Designing a nanobody against a Pseudomonas DUF1652 protein

The target was a DUF1652 domain-containing protein from Pseudomonas, possibly a single domain of it, and the binder was a 123-residue nanobody. Nothing here was measured at the bench: every structure and binding outcome is a computational prediction.

Target sequence: MPTRFEAARTLIESSFTPFDCKCTLERDSFSVRIYDATDDMTHLVVTGIPLFKLDTPSGAQQVVDEIRAELAMTRLSSAGALSSF

Starting nanobody: QVQLVESGGGLVQAGGSLRLSCAASGSISSSYAMGWYRQAPGKERELVAAIFSDGSTYYADSVKGRFTISRDNAKNTVYLQMNSLKPEDTAVYYCNFQETRRNVLVVGADGYWGKGTPVTVSS

Folding the sequences together gives this model.
């Protein structure tokens, strides 16, 4: 496995507790799945994240920050806002 | 406004194949995701596969390698080719359309849903 993908994967997958996060390698990009570990239900999917964005020191953190923003917007617009985060 | 029409469901024996279609009409944005969800009796609706306007795709682990999502942009139609079907694939399959940002699909966000097409896989 590419070393930069492993490092970025570890950072991203550890950034969304209490939700679980799984990264999946594509040909020249990756996808991220945010889900509830207790029932395996998916909350959010992002696709097409370019692998080259992870070549910079802050690239993986940018991905985390953008996904966190999307999750926060979901909680603001949802009638079923999740109290756990 | 977007209307979605699913078709292609039915009864099939285990190991068989079906192809679902979802035709979208109305005011289609240039940035969107179309996805297939399924709901078995007594279970919550789950995301199965999605395709984004840039052509990128997502598959749930339970269907990866067996199902293929594809799109005909000229017709605004998305297909789900379901191969090697198992009894646990039995569900009502729903098509969903969401306007997106940066290839993000949010499960349960605002969007448009079809009425569903039932699929039964007999053992």
């Amino acid at each position: 496995m590419p070393t930069r993908f492993e490092a970025a994967r570890t950072l991203i997958e550890s950034s969304f507790t209490p939700f679980d996060c799984k990264c999946t390698l594509e040909r020249d990009s990756f996808s991220v799945r945010i889900y509830d570990a207790t029932d395996d239900m998916t909350h959010l999917v992002v696709t097409g994240i370019p692998l080259f964005k992870l070549d910079t020191p802050s690239g993986a953190q940018q991905v985390v920050d953008e996904i966190r923003a999307e999750l926060a917007m979901t909680r603001l617009s949802s009638a079923g806002a999740l109290s756990s985060f | 406004q977007v209307q979605l029409v699913e078709s292609g469901g039915g009864l099939v024996q285990a190991g068989g194949s079906l192809r679902l279609s979802c035709a979208a009409s109305g005011s289609i944005s240039s940035s969107y995701a179309m996805g297939w969800y399924r709901q078995a009796p007594g279970k919550e609706r789950e995301l199965v596969a999605a395709i984004f306007s840039d052509g990128s795709t997502y598959y749930a682990d339970s269907v990866k390698g067996r199902f293929t999502i594809s799109r005909d942009n000229a017709k605004n139609t998305v297909y789900l080719q379901m191969n090697s079907l198992k009894p646990e694939d039995t569900a009502v399959y729903y098509c969903n359309f969401q306007e997106t940002r940066r290839n993000v699909l949010v499960v349960g966000a605002d969007g448009y849903w079809g009425k569903g097409t039932p699929v039964t896989v007999s053992s």

Residues are numbered sequentially along each chain, without an antibody numbering scheme. In the starting model, the nanobody's CDR3 loop ran alongside a target strand, with N103, L105 and V107 making backbone hydrogen bonds to target T47, V45 and H43. The side chains of V104 and V106 rested on a patch shared by that strand and a helix, while R101 and R102 formed salt bridges with the helix's E70 and E66. From CDR2, F52 and S56 met target T47, and Y58 lay over target R33 and V45. Framework residue D61 paired with target K22.

Each candidate was made from the running best, initially this design, and compared with it.

1. Y58R replaced a CDR2 tyrosine that hydrogen-bonded to target R33 and rested against R33 and V45. Predicted binding moved sharply downward, and the starting design stayed in place. The candidate could not be placed on the target with confidence. Arginine probably suited the spot poorly because it removed a flat ring and brought a positive charge close to another.

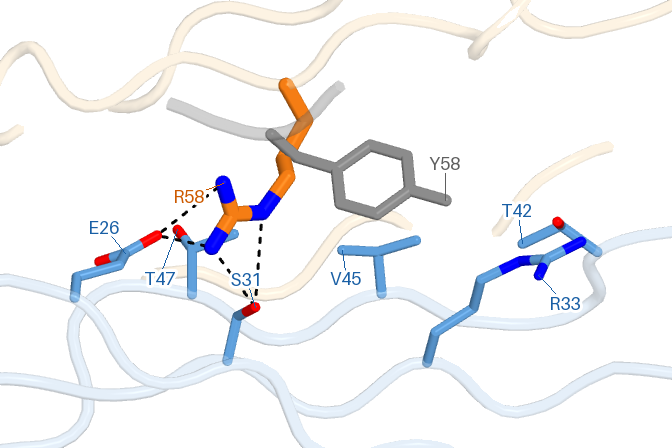
Y58R near target R33, V45 and T47, with the old side chain in gray, the new one in orange and target residues in blue. In every panel, a dashed line is a polar contact in that particular model; the text follows the consensus of the predictions, so the two can differ.

2. S56T added a methyl group to a CDR2 serine that hydrogen-bonded to target T47. This was probably a better binder, by the prediction, and it became the running best. Threonine kept the bond, and binder N103 gained another to T47. A branched side chain has less freedom than serine, so it may have held the hydroxyl in a useful orientation.

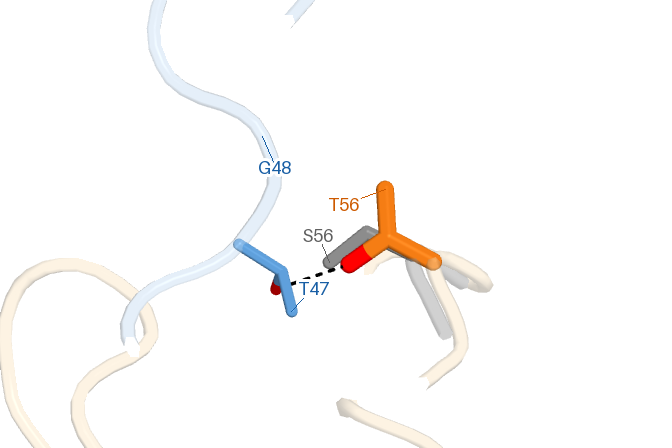
S56T beside target T47 and G48.

3. V106L lengthened a CDR3 valine that, in the running best, touched T74 on the target helix. The predicted affinity trailed that of the running best, and the substitution was set aside. Leucine leaned on target L44 instead of T74. The position stayed hydrophobic, but giving up the helix contact may have cost more than the strand contact returned.

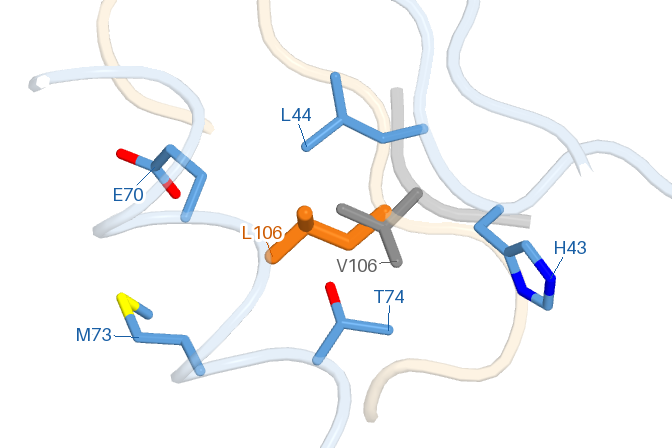
V106L among target L44, E70, M73 and T74.

4. F52Y put a hydroxyl on the CDR2 phenylalanine that lay against target T47. With it, the binder was predicted to rank far below the running best. No reliable binding arrangement emerged. The ring may have sat too snugly to accept an extra atom, particularly a polar one that needs water or a hydrogen-bond partner.

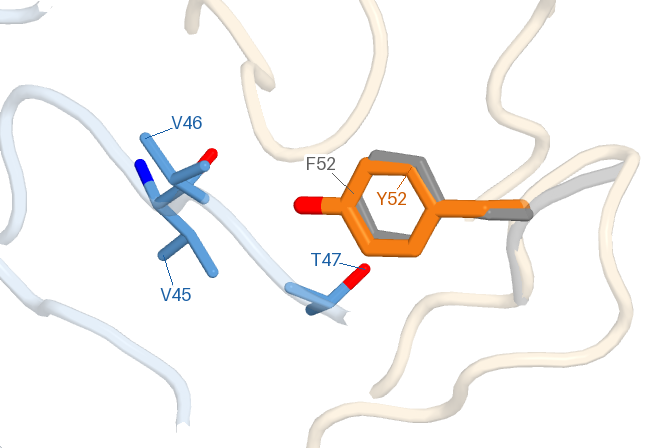
F52Y laid onto the earlier design's pose, with target V45, V46 and T47.

5. T56S, L105I and V107P came together. T56 had hydrogen-bonded to target T47, L105 had paired its backbone with target V45, and V107 had done the same with H43 while touching T42 and H43. Computed binding fell steeply, and the model found no convincing position for the candidate. It undid the earlier threonine gain and altered two strand-pairing residues at once, so no single substitution could be blamed.

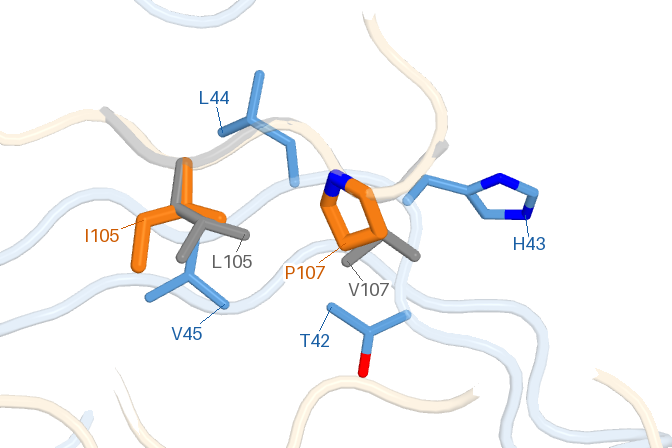
V107P and L105I along target T42, H43, L44 and V45.

6. Y58I, V104N and V107Y changed the ring over target R33 and V45, the valine nestled among target L44, V46 and E70, and the valine beside T42 and H43. The prediction marked this as a much worse binder, with no trustworthy pose. Losing the ring, putting a polar amide on a largely greasy patch and adding bulk at 107 were all plausible causes.

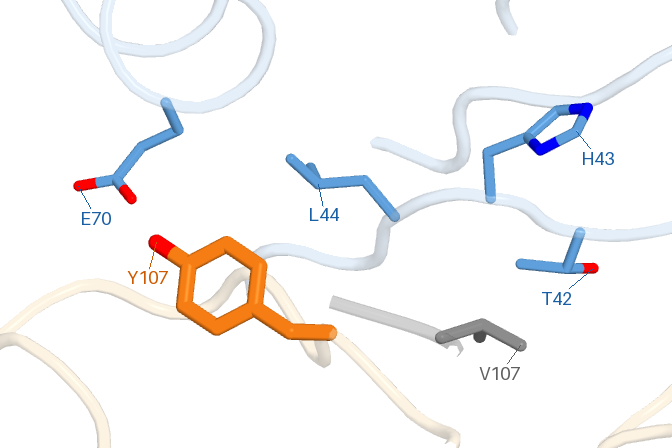
V107Y laid onto the earlier design's pose, near target T42, H43 and L44.

7. R101Y removed a CDR3 arginine's salt bridge to target E70. The expected affinity roughly equalled that of the running best, which was retained. Tyrosine only grazed E70. The salt bridge apparently contributed little, as often happens when water competes for both charges.

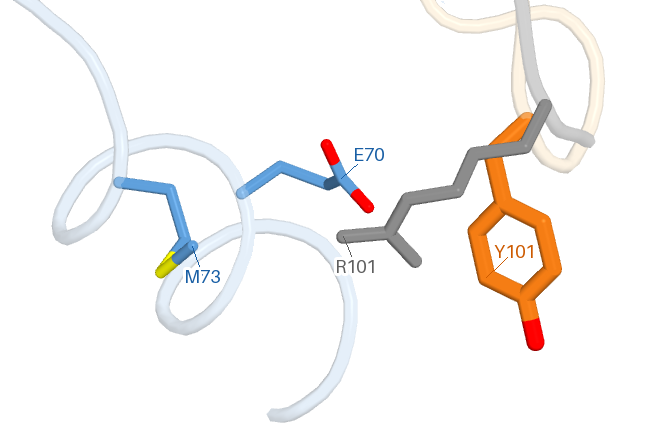
R101Y near target E70 and M73.

8. Y58F, V106L and V107P were combined. Y58 had hydrogen-bonded to target R33 and covered R33 and V45, V106 had touched T74, and V107 had lain against T42 and H43 with a backbone bond to H43. With these three, the binder likely ranked above the running best in predicted binding, and all were carried forward. F58 kept the ring contacts without the hydrogen bond, and L106 moved to target L44. P107 still touched T42 and H43 but lost the backbone bond, consistent with proline having no amide hydrogen. Binder E46 also lost contact with target M41.

These contacts did not explain the gain, though proline may have stiffened the loop in a helpful shape. V106L had fared worse alone and V107P had appeared in an unfavorable trio, so the credit belonged to the combination.

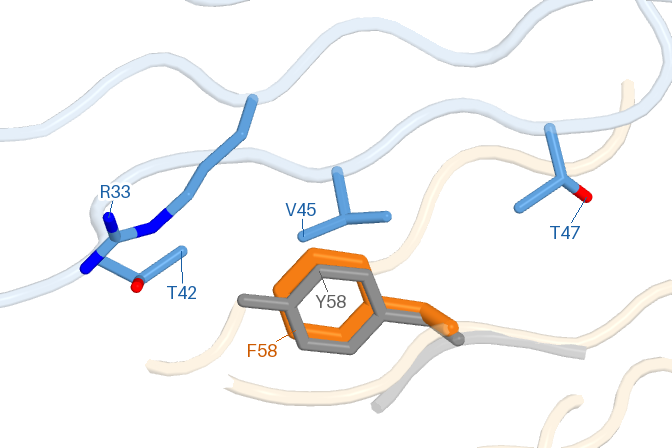
Y58F with target R33, T42, V45 and T47.

9. F58I, V104H and P107Q replaced the ring on target R33 and V45, the valine among L44, V46 and E70, and the proline against T42 and H43. The direction of predicted binding was strongly downward, and the complex could not be modelled confidently. Like candidate 6, this one removed the ring at 58 and made 104 larger and more polar, which suggested a shared cause without isolating it.

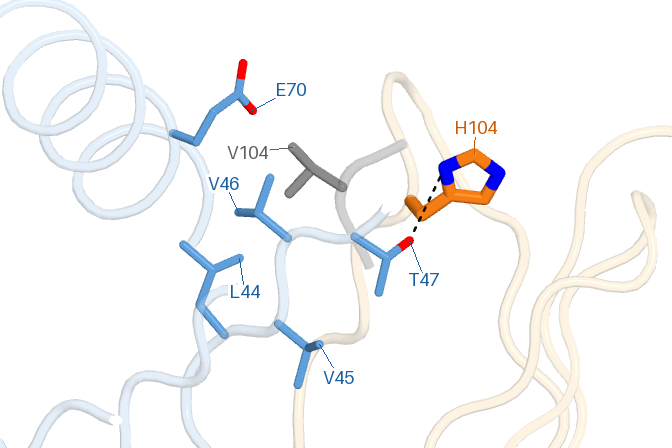
V104H among target L44, V46, T47 and E70.

10. R101H replaced an arginine that, in the running best, only brushed target E70 and M73. It was probably a neutral change for modelled binding, and arginine stayed. Histidine formed a hydrogen bond to E70. With three quite different side chains performing alike, this position seemed to matter little, and a new hydrogen bond was not automatically a gain.

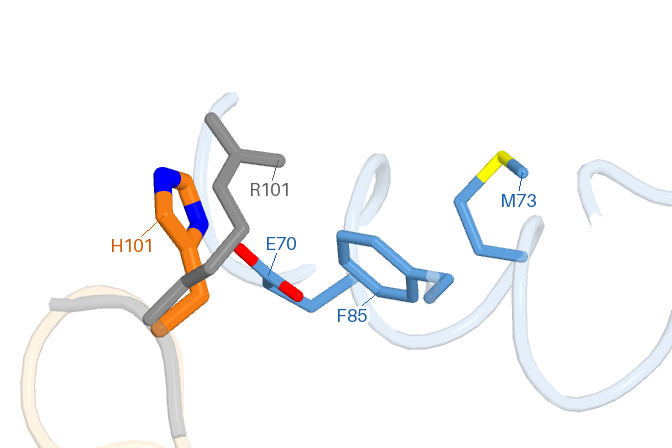
R101H near target E70, M73 and F85.

11. F52W enlarged the ring that rested on target T47. The computed affinity fell far short of the running best's, and no dependable pose was found. Tryptophan is aromatic and largely hydrophobic, so those properties alone were evidently insufficient. Together with tyrosine, it pointed to a space with little room beyond a phenyl ring.

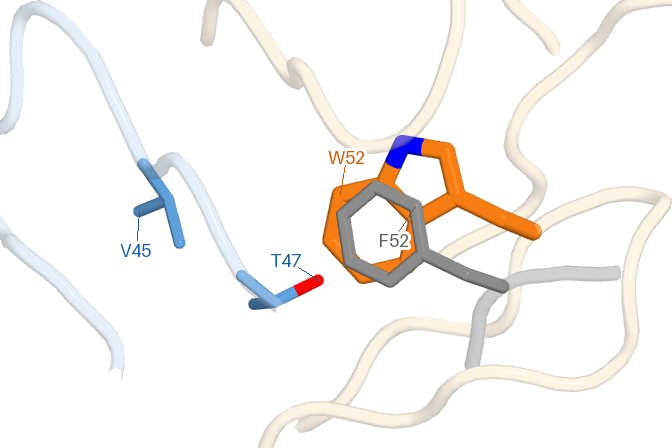
F52W beside target V45 and T47.

12. F52G, R101E and L105P altered the ring against target T47, the arginine skimming E70 and M73, and the leucine whose backbone paired with V45. The candidate was predicted to rank well below the running best, and its placement was uncertain. Each change carried a risk: glycine removed the ring, glutamate brought a negative charge near E70, and proline removed an amide hydrogen in the middle of the paired stretch.

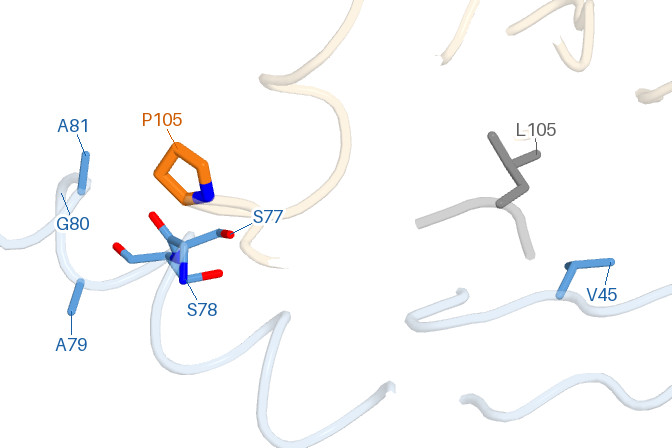
L105P laid onto the earlier design's pose, with target V45 and residues S77 to A81.

13. F58N exchanged the ring covering target R33 and V45 for a small amide. Modelled binding dropped a long way, and the candidate had no well-defined seat on the target. Asparagine can accept a hydrogen bond from arginine but offers little surface for packing. Since only designs with tyrosine or phenylalanine here had fared well, the aromatic face was probably what counted.

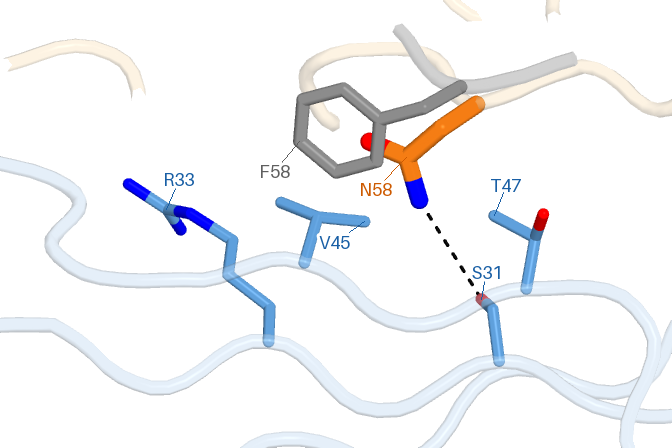
F58N near target S31, R33, V45 and T47.

14. G111S changed a CDR3 glycine that had no consistent contact with the target. The prediction indicated a better binder, and it became the running best. Serine made no lasting contact either, so the interface offered no direct explanation. Replacing a flexible glycine may have helped the loop hold its bound shape.

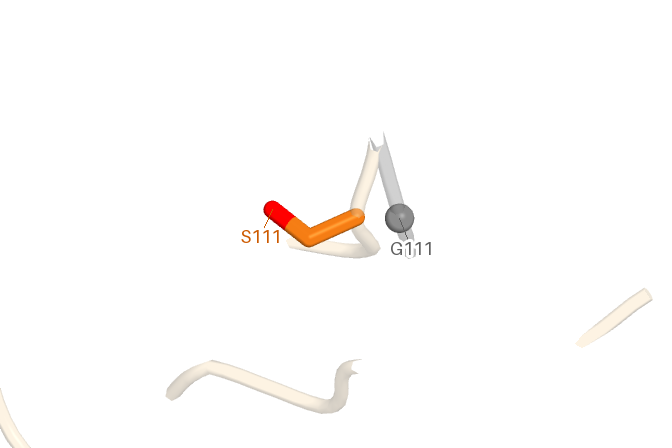
G111S, with no target residue close enough to be drawn.

15. F52Y was tried on the updated running best, where the phenylalanine still lay against target T47. Its predicted affinity lagged far behind, and the pose was again unreliable. The same result in two backgrounds strengthened the inference that the added hydroxyl itself was the problem.

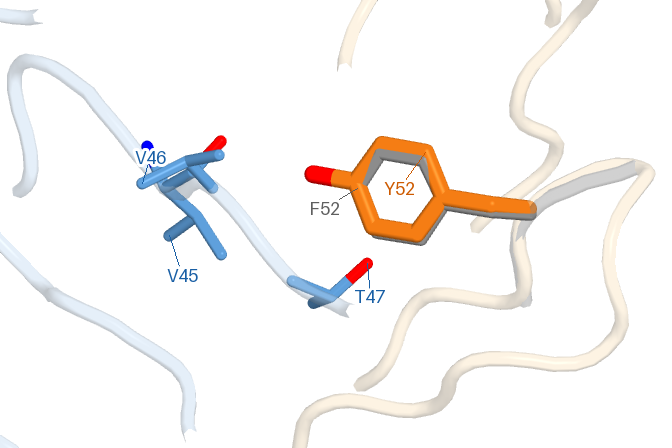
F52Y laid onto the earlier design's pose, beside target V45, V46 and T47.

16. F52M swapped the ring on target T47 for a flexible hydrophobic chain. With methionine, the binder was expected to rank far below the running best. M52 still touched T47, and binder N103 even gained packing against it, so the contacts alone did not account for the loss. The site probably needed phenylalanine's particular size and rigid, flat shape.

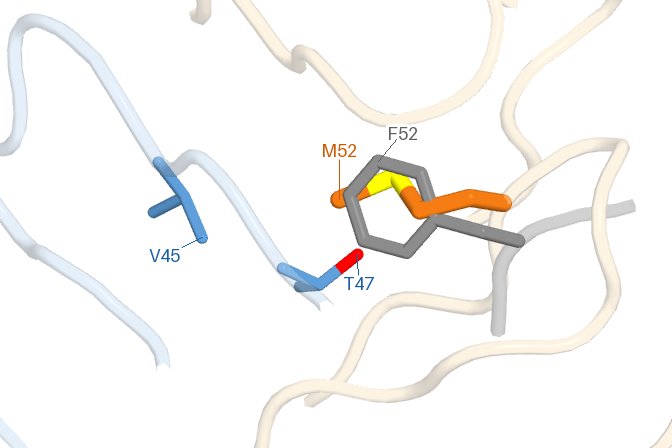
M52 in the F52M candidate, beside target V45 and T47.

17. V104D put a carboxylate in place of the valine tucked among target L44, V46 and E70. Predicted binding went steeply downward, and no credible pose remained. Aspartate would have had to shed water against two hydrophobic residues while facing E70's like charge. This single substitution supported the suspicion, raised by the asparagine and histidine combinations, that 104 needed to stay nonpolar.

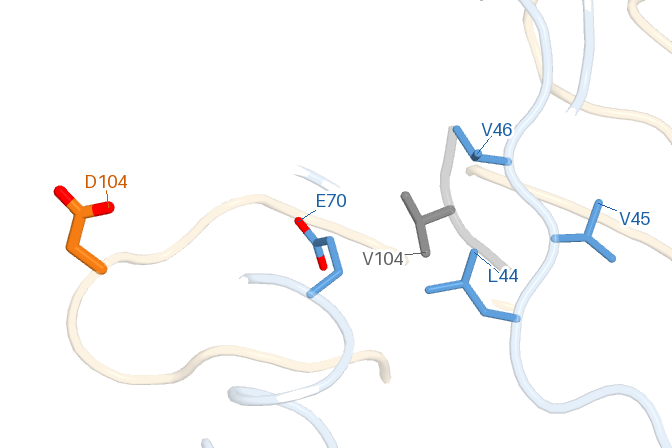
V104D laid onto the earlier design's pose, among target L44, V45, V46 and E70.

18. S31N, T56S and L106P changed a CDR1 serine with no regular target contact, the threonine bonded to target T47, and the leucine resting on target L44. This was computed to be a much worse binder, and it could not be positioned with confidence. Proline could have distorted the paired stretch while removing leucine's packing, and serine reversed an earlier gain, but their effects could not be separated from each other or from S31N.

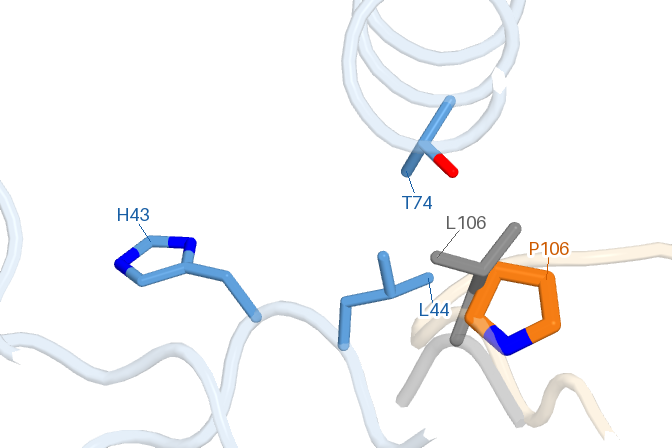
L106P near target H43, L44 and T74.

The best design overall was candidate 14, carrying S56T, Y58F, V106L, V107P and G111S. It was predicted to bind far better than the start, and its interface was modelled with confidence.

Final nanobody: QVQLVESGGGLVQAGGSLRLSCAASGSISSSYAMGWYRQAPGKERELVAAIFSDGTTFYADSVKGRFTISRDNAKNTVYLQMNSLKPEDTAVYYCNFQETRRNVLLPGADSYWGKGTPVTVSS

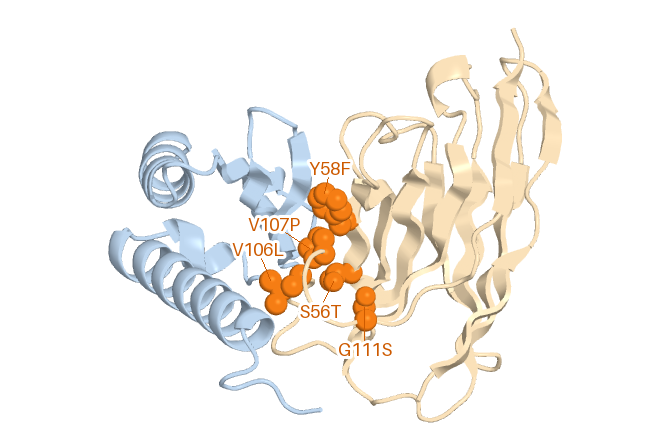
The final complex, with the target in pale blue, the binder in pale orange and side chains that differ from the start as orange spheres.

The predictions favored a binder that followed the target's strand from T42 to the loop at T47. In the final model, binder N103 and L105 held target T47 and V45 through backbone hydrogen bonds, while V104 filled the patch formed by target L44, V46 and E70. A compact nonpolar side chain was preferred at 104. Leucine at 106 and proline at 107 were favored only as a package with F58, and serine at 111 helped without touching the target.

In CDR2, the predictions favored phenylalanine at 52 against target T47, threonine at 56 to hydrogen-bond to it, and an aromatic ring at 58 over target R33 and V45. Position 101 accepted arginine, tyrosine or histidine about equally. Framework D61 and E44 contacted target K22 and M41, but their importance went untested.

The changes to avoid, by these predictions, were larger or more flexible replacements for F52, loss of the ring at 58, and a negative charge at 104. Other polar residues at 104 and proline at 105 or 106 also looked risky, though they were only tried alongside other substitutions.